Side-chain swaps in a nanobody against a peptide maturation protein

The target is a peptide maturation system acyl carrier-related protein from Lachnospiraceae, possibly a single domain of it: MEDNRTSIKKRLDDIFIEKMGYLVNRLTNDQRSKSLLSDSAGMQARDLLKLYMELENEFHIDFNPLVLDGNFDKYDCLLGYIVRKTGEKNVN

The starting binder is this nanobody, numbered sequentially along its chain: DVQLQASGGGSVQAGGSLRLSCVASQNVSIFKSLGWYRQVPGSQRERVALIYKGEGVAAGSVEGRFTISRDNAKNSIYLQMNNLKPEDSAVYYCRASTSDSYWGQGTQVTVSS

Computed backbone of the complex, before any changes:
Amino acid sequence: MEDNRTSIKKRLDDIFIEKMGYLVNRLTNDQRSKSLLSDSAGMQARDLLKLYMELENEFHIDFNPLVLDGNFDKYDCLLGYIVRKTGEKNVN
Amino acid sequence: DVQLQASGGGSVQAGGSLRLSCVASQNVSIFKSLGWYRQVPGSQRERVALIYKGEGVAAGSVEGRFTISRDNAKNSIYLQMNNLKPEDSAVYYCRASTSDSYWGQGTQVTVSS
Repeated sequence: MEDNRTSIKKRLDDIFIEKMGYLVNRLTNDQRSKSLLSDSAGMQARDLLKLYMELENEFHIDFNPLVLDGNFDKYDCLLGYIVRKTGEKNVN
Repeated sequence: DVQLQASGGGSVQAGGSLRLSCVASQNVSIFKSLGWYRQVPGSQRERVALIYKGEGVAAGSVEGRFTISRDNAKNSIYLQMNNLKPEDSAVYYCRASTSDSYWGQGTQVTVSS
């Protein structure tokens, strides 16, 4: 749902900014579909792993499938995963 | 079938150190993700450390105090815990994952003032 996605996006961005010190709001649409580890996005690998742990504790969902697939390094994949997993529990 | 045996817990005074061990019945190199969680009764488990693709990190709540490592030759995962605080008292669980997850039985850590 659009409101749920908007709320989740805000919570995700707040964690990036407040807990990781990463200004995710400056990412372009192109950068959101590409690796955060790229030179243009400039995020460090260990910061992504810390982010994953923060998100797991915030949203109470298991991020292992996304991490094991290697897709947690893209903003759009993180957002999509969170929206899907929380939306699946809220919508019949 | 994968078995994880956790050990190394115990009682220690605040400021002390402990090293937790987790021995796998299979080669630990087959796992994509290795980690340590802790749980206080009545609360959800909290991940405190993670190894993924050779990169080990600790959660912000224990950063600078806890270090995760592995020893492939001993099929073991470790959690070095330094400068322990009473709020670190919990049951600590190791986790190892492929497409499925496997958990150790837990080891109690109790930190007294």

All structures and effects on binding below are computed predictions, not measurements.

Trial 1 makes the swap Y52->M in the binder's CDR2 loop. The tyrosine lies against target L49, V67 and L68 and hydrogen-bonds to the backbone of V67. With Y52->M, is binding tightened or loosened?

Prediction: Seemingly neither. Methionine still reaches L49 and V67 but gives up L68 and the hydrogen bond, which suggests that covering the nonpolar patch matters more than the hydroxyl does. The starting design remains the incumbent, the best so far and the base for further swaps.

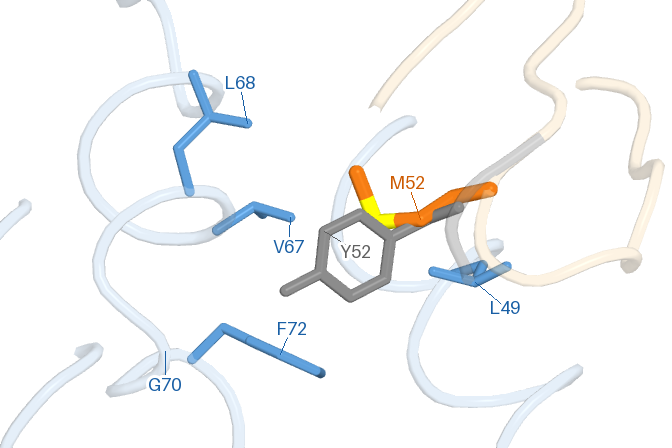
Y52->M near target L49, V67 and L68, with the old side chain gray, the new one orange and target residues blue. Here and below, any dashes link polar atoms that lie close in one sampled model; the text follows the consensus of the predictions, so the two can differ.

Trial 2 changes R95 in the binder's CDR3, which forms a salt bridge with D62 in a target loop. Does R95->Y outperform the incumbent at binding?

Prediction: No, it underperforms and is dropped. The variant cannot be placed reliably on the target. A neutral tyrosine cannot replace the charge pairing with D62, a likely cause of the loss.

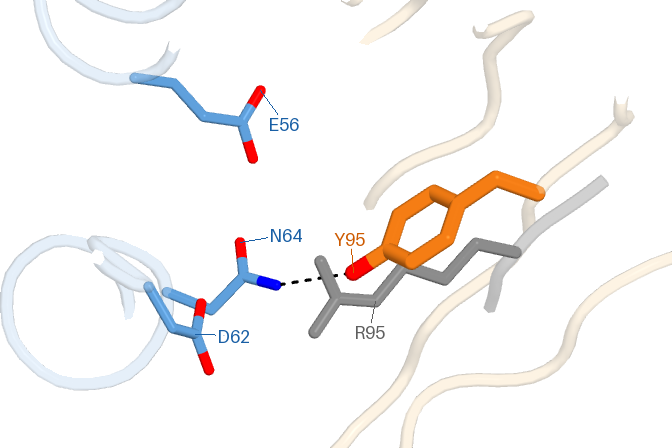
R95->Y with target E56, D62 and N64.

Trial 3 makes two CDR2 swaps. Binder L50 rests against target L49, while binder V57 nestles among R46, L49, K50 and M53 on the same target helix. Is binding enhanced by L50->K + V57->R?

Prediction: No, it is greatly diminished, with no dependable bound structure, and the incumbent stays. Two positive charges replace nonpolar side chains near target R46 and K50, so repulsion and lost packing are both plausible. Neither swap can be blamed separately.

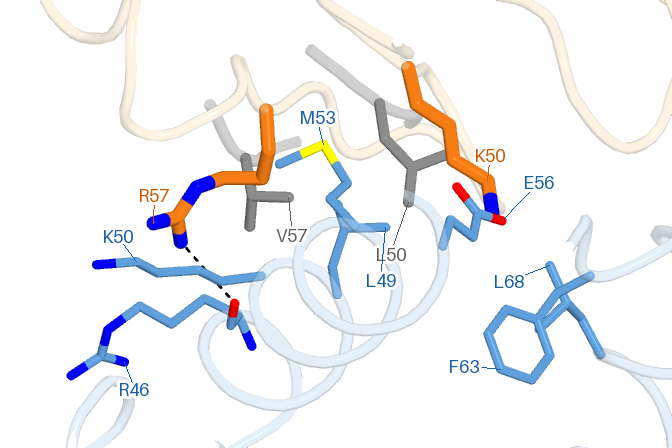
L50->K + V57->R with target R46, L49, K50 and M53.

Trial 4 involves CDR1 and CDR2. Binder I30 has no lasting contact with the target, S33 grazes target N64 and L68, and the backbone of G56 hydrogen-bonds to target R46. Is I30->R + S33->T + G56->A tolerated without loss of affinity?

Prediction: Yes, and affinity even improves, so all three swaps enter the incumbent. R30 makes no lasting contact, T33 still only grazes N64 and L68, and A56 brushes R46 without the hydrogen bond. These contacts do not explain the gain, and no single swap can take the credit.

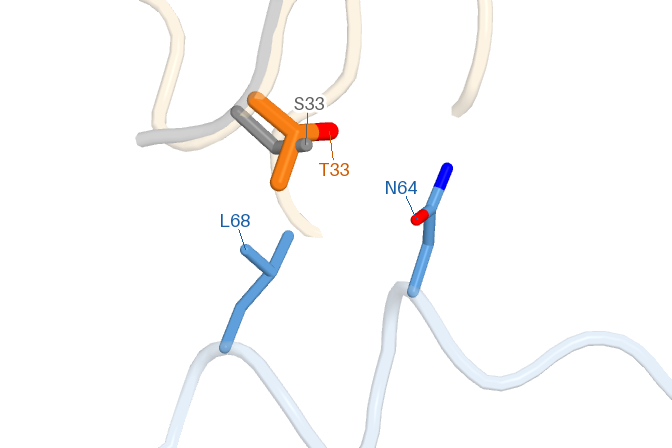
S33->T with target N64 and L68.

Trial 5 starts from this incumbent, where binder Y52 and E55 in CDR2 both lean on target L49, and S101 in CDR3 skims target N64. What happens to binding with Y52->R + E55->Q + S101->T?

Prediction: It likely goes down, and the swaps are discarded. R52 keeps L49 and gains a salt bridge with target D69, and the binder's R47 adds a backbone hydrogen bond involving target N57. However, Q55 only brushes R46 and L49, and T101 drifts out of contact. Binder K32 also loses target L68, while R95 and S97 lose N64. The new bonds apparently cannot make up for these losses.

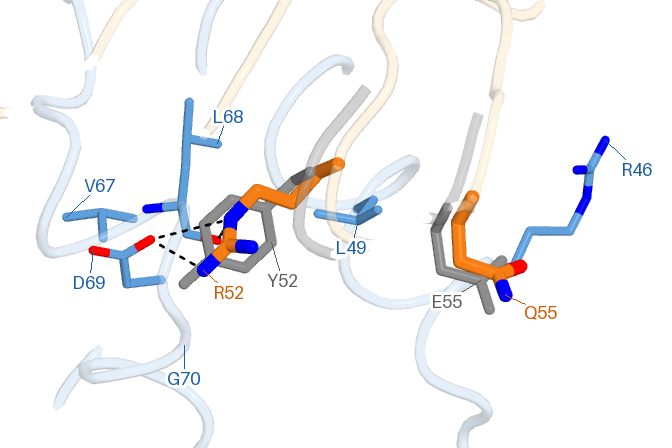
Y52->R + E55->Q with target R46, L49 and D69.

Trial 6 alters binder T33, at the edge of target N64 and L68, along with Y52 against target L49 and V57 among R46, L49, K50 and M53. Does T33->E + Y52->E + V57->A make the binder less effective?

Prediction: Yes, far less effective, so nothing is kept. No trustworthy complex emerges. Two carboxylates beside largely nonpolar surface, together with a smaller side chain at 57, probably remove much of the hydrophobic contact.

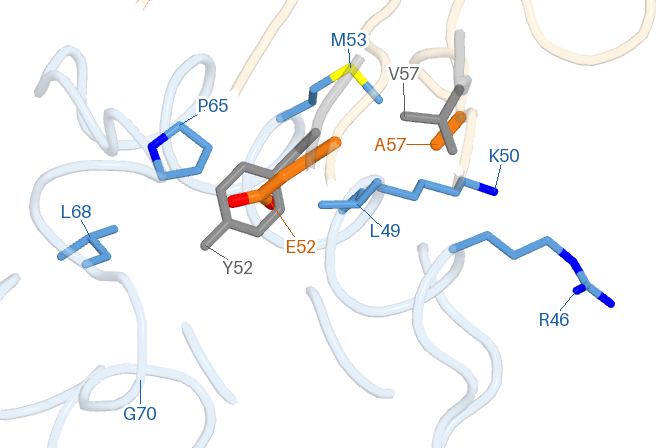
Y52->E + V57->A with target R46, L49, K50, M53 and L68.

Trial 7 returns to binder Y52 and V57, which share target L49, with the valine also meeting R46, K50 and M53. With Y52->F + V57->T, is binding tightened or loosened?

Prediction: Loosened, by the look of it, and the incumbent stands. F52 covers L49 and V67, but T57 retains only L49 and M53. Threonine resembles valine in shape but trades a methyl for a hydroxyl, which may suit this spot less well, although the two swaps are not separated here.

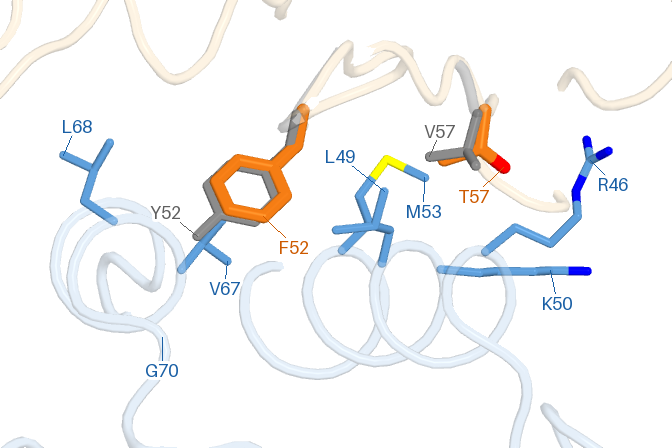
Y52->F + V57->T with target R46, L49, K50, M53 and V67.

Trial 8 moves to CDR3, where binder R95 pairs with target D62 and lies against N64, and binder S97 hydrogen-bonds to N64. Does R95->Y + S97->W outperform the incumbent?

Prediction: No, it underperforms and is set aside. Y95 hydrogen-bonds to N64, and W97 presses against N64 and L68. Binder Y37 also reaches target E56, and R47 gains a backbone hydrogen bond involving target N57. Yet the salt bridge from 95 to D62 is gone, and the added contacts seem a poor substitute.

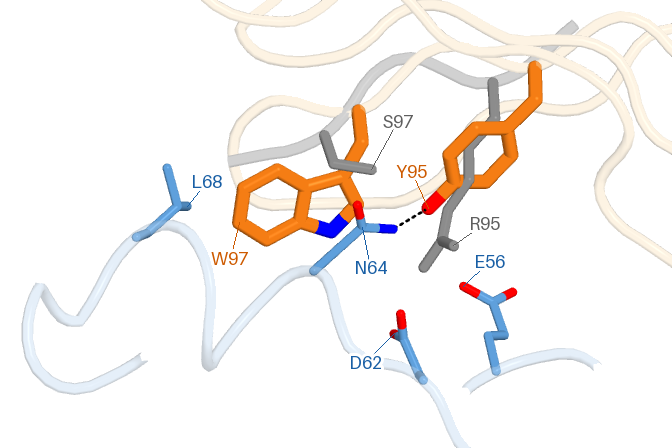
R95->Y + S97->W with target E56, D62, N64 and L68.

Trial 9 changes binder T33, lightly touching target N64 and L68, and the CDR2 pair Y52 and E55, both against target L49. Is binding enhanced by T33->Y + Y52->V + E55->D?

Prediction: No, it is sharply diminished, and the variant is rejected. Its position on the target is too uncertain to read. The shorter side chains at 52 and 55 may fall short of L49, or the ring at 33 may fit poorly.

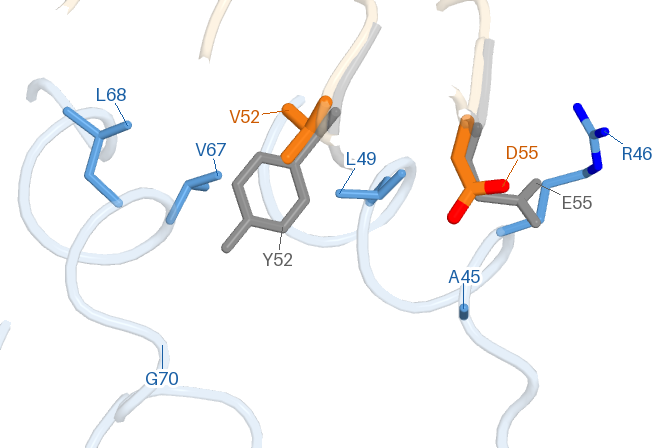
Y52->V + E55->D with target R46, L49, V67 and L68.

Trial 10 takes on binder V57, seated among target R46, L49, K50 and M53, and binder R95, which meets target D62 and N64. Is V57->W + R95->L tolerated without loss of affinity?

Prediction: No, much affinity is lost, and the incumbent is unchanged. There is no reliable bound arrangement. Tryptophan may be too bulky for the valine's seat, and leucine offers D62 no charge, so either could contribute.

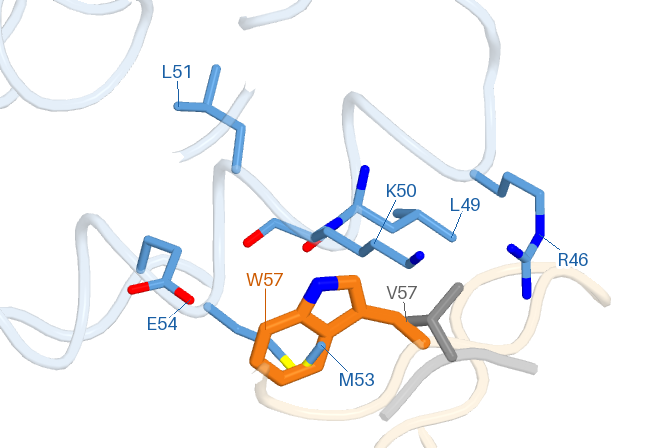
V57->W, with the variant laid onto the earlier design's pose, beside target R46, L49, K50 and M53.

Trial 11 changes only binder T33, the CDR1 residue that skims target N64 and L68. What happens to binding with T33->Y?

Prediction: It likely goes down steeply, and threonine stays. The variant finds no convincing placement. This swap alone could account for the result of trial 9, perhaps because the ring has too little room among the surrounding side chains.

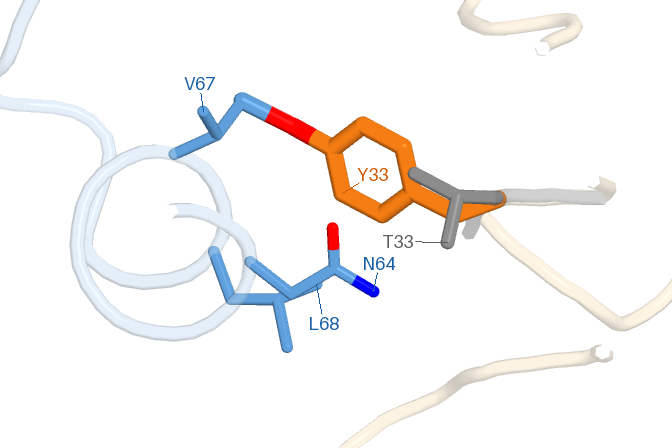
T33->Y with target N64, V67 and L68.

Trial 12 isolates binder S97 in CDR3, a hydrogen-bond partner of target N64. Does S97->M make the binder less effective?

Prediction: Yes, much less effective, so it is not kept. Methionine lies against N64 but loses the hydrogen bond. That bond may be important, since the milder setback with W97 in trial 8 came with Y95 bonding to N64 instead.

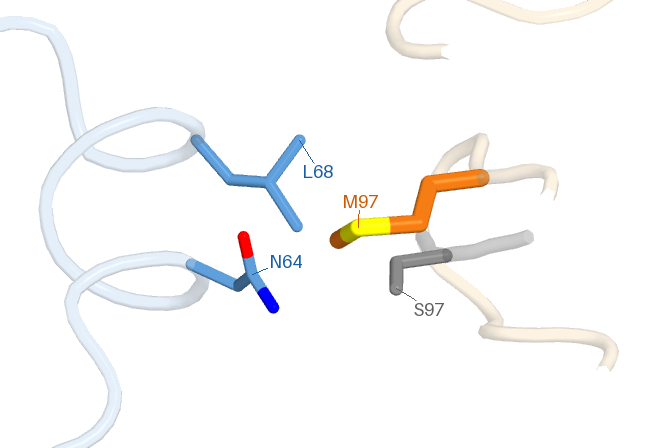
S97->M with target N64 and L68.

Trial 13 adds one carbon to binder V57, where it meets target R46, L49, K50 and M53. With V57->I, is binding tightened or loosened?

Prediction: Loosened, by the look of it, and valine is retained. Isoleucine touches the same four residues, so the contacts do not explain the drop. The site may simply be a close fit for valine.

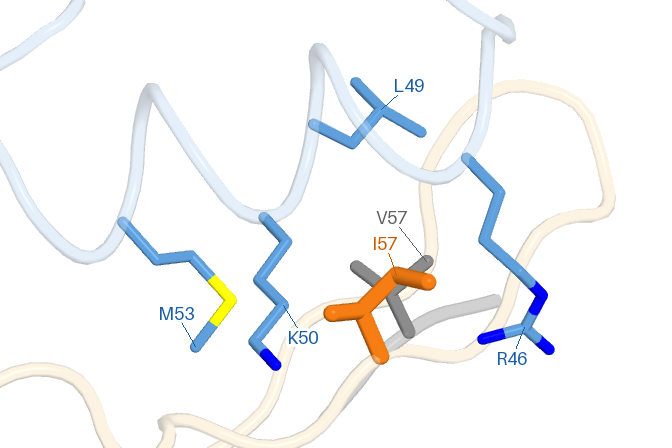
V57->I with target R46, L49, K50 and M53.

Trial 14 changes binder V57 in that same seat, its neighbor A58, which brushes target K50 and M53, and S97, bonded to target N64. Does V57->D + A58->I + S97->M outperform the incumbent?

Prediction: No, it underperforms by a wide margin and is dropped, with no credible complex to inspect. S97->M is already costly alone, so little can be concluded about the other swaps, though aspartate would be an awkward neighbor for L49 and M53.

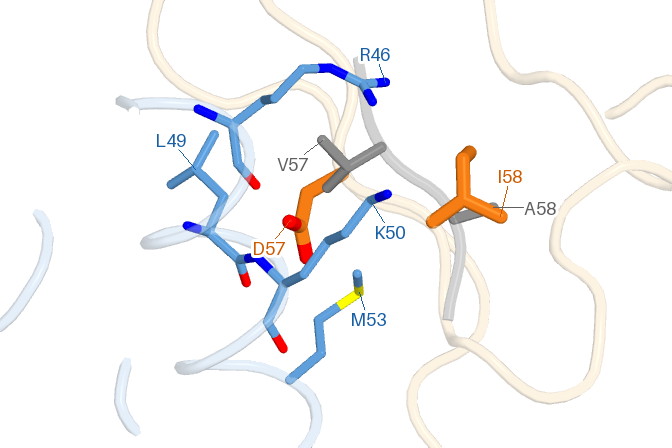
V57->D + A58->I, with the variant laid onto the earlier design's pose, beside target R46, L49, K50 and M53.

Trial 15 spans all three CDRs. Binder T33 grazes target N64 and L68, Y52 lies against target L49, and T98 just reaches L68. Is binding enhanced by T33->Y + Y52->A + T98->S?

Prediction: No, it is diminished, and the incumbent holds. A52 still meets L49 and binder E55 gains target R46, but neither Y33 nor S98 keeps a lasting contact. The loss is milder than with T33->Y alone, possibly because the smaller neighbors leave room for the ring.

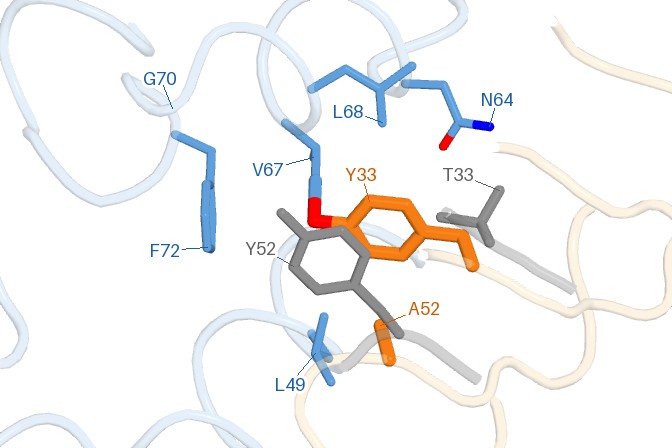
T33->Y + Y52->A with target L49, N64, V67 and L68.

Trial 16 again addresses binder T33 and its light contact with target N64 and L68. Is T33->I tolerated without loss of affinity?

Prediction: Yes, and affinity even improves, making this the incumbent. I33 fits against N64, V67 and L68. Elsewhere, binder R47 gains a salt bridge with target D62, and Y52 reaches target F72. Isoleucine keeps threonine's branching but is longer and nonpolar, which probably lets it fill the gap without a ring's bulk.

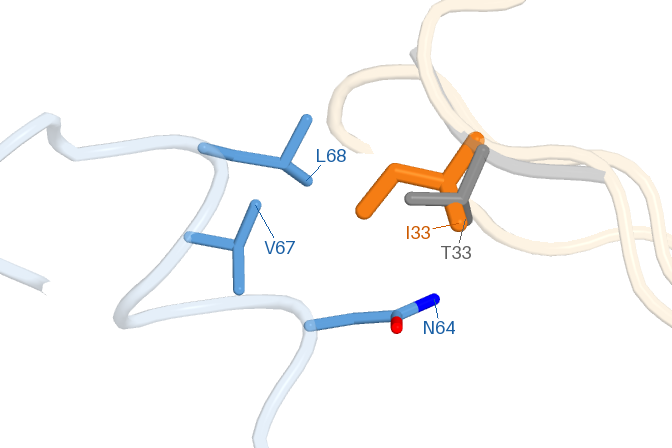
T33->I with target N64, V67 and L68.

Trial 17 changes two CDR3 neighbors, binder S97, hydrogen-bonded to target N64, and T98, on the fringe of target L68. What happens to binding with S97->T + T98->N?

Prediction: It likely goes up, and both swaps are kept. T97 preserves the hydrogen bond to N64, while N98 still only skims L68. The contacts are essentially the same, so they neither explain the gain nor show which swap supplies it.

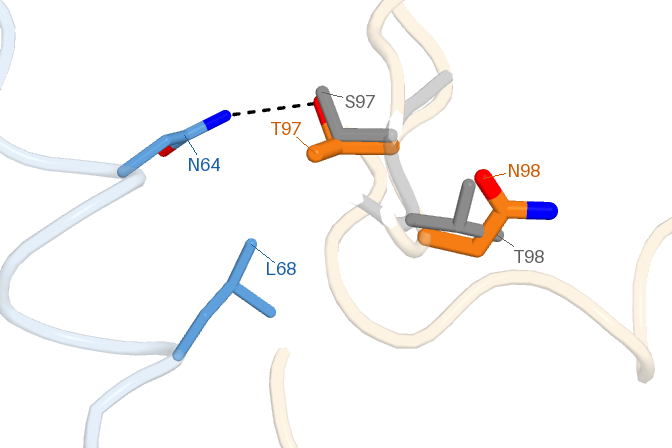
S97->T + T98->N with target N64 and L68.

The best design overall carries I30->R + S33->I + G56->A + S97->T + T98->N. It is predicted to bind far better than the start, with moderate confidence in the modelled interface.

Its sequence is: DVQLQASGGGSVQAGGSLRLSCVASQNVSRFKILGWYRQVPGSQRERVALIYKGEAVAAGSVEGRFTISRDNAKNSIYLQMNNLKPEDSAVYYCRATNSDSYWGQGTQVTVSS

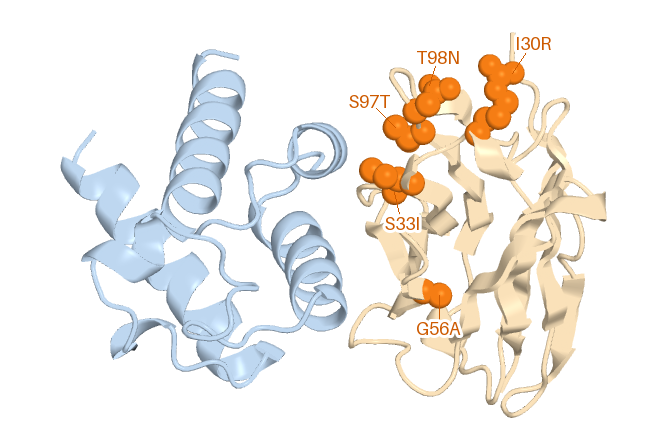
The final complex, with the target pale blue, the binder pale orange and the side chains that differ from the start as orange spheres.

For this target, the predictions favor nonpolar side chains of the right size on two helical patches. Target L49 and M53 take binder L50 and V57, supported by Y52, E55 and A59. Valine is the best residue tried at 57, where even isoleucine falls short. Around target V67 and L68, isoleucine is favored at binder 33, flanked by K32 and Y52. Methionine appears to serve equally well at 52, at least in the starting design.

Polar partners complete the modelled interface. The predictions favor arginine at binder 95 for target D62, and a small hydroxyl side chain at 97 for target N64. The framework contributes too, though no trial tests it: binder R47 pairs with target E56, E63 pairs with target K50, and Q44 rests against target H60.

The predictions argue against tyrosine at binder 33, methionine at 97 and giving up the charge at 95. Every combination that puts a charge at 33, 50, 52 or 57 also fares worse, although those swaps are never tested alone.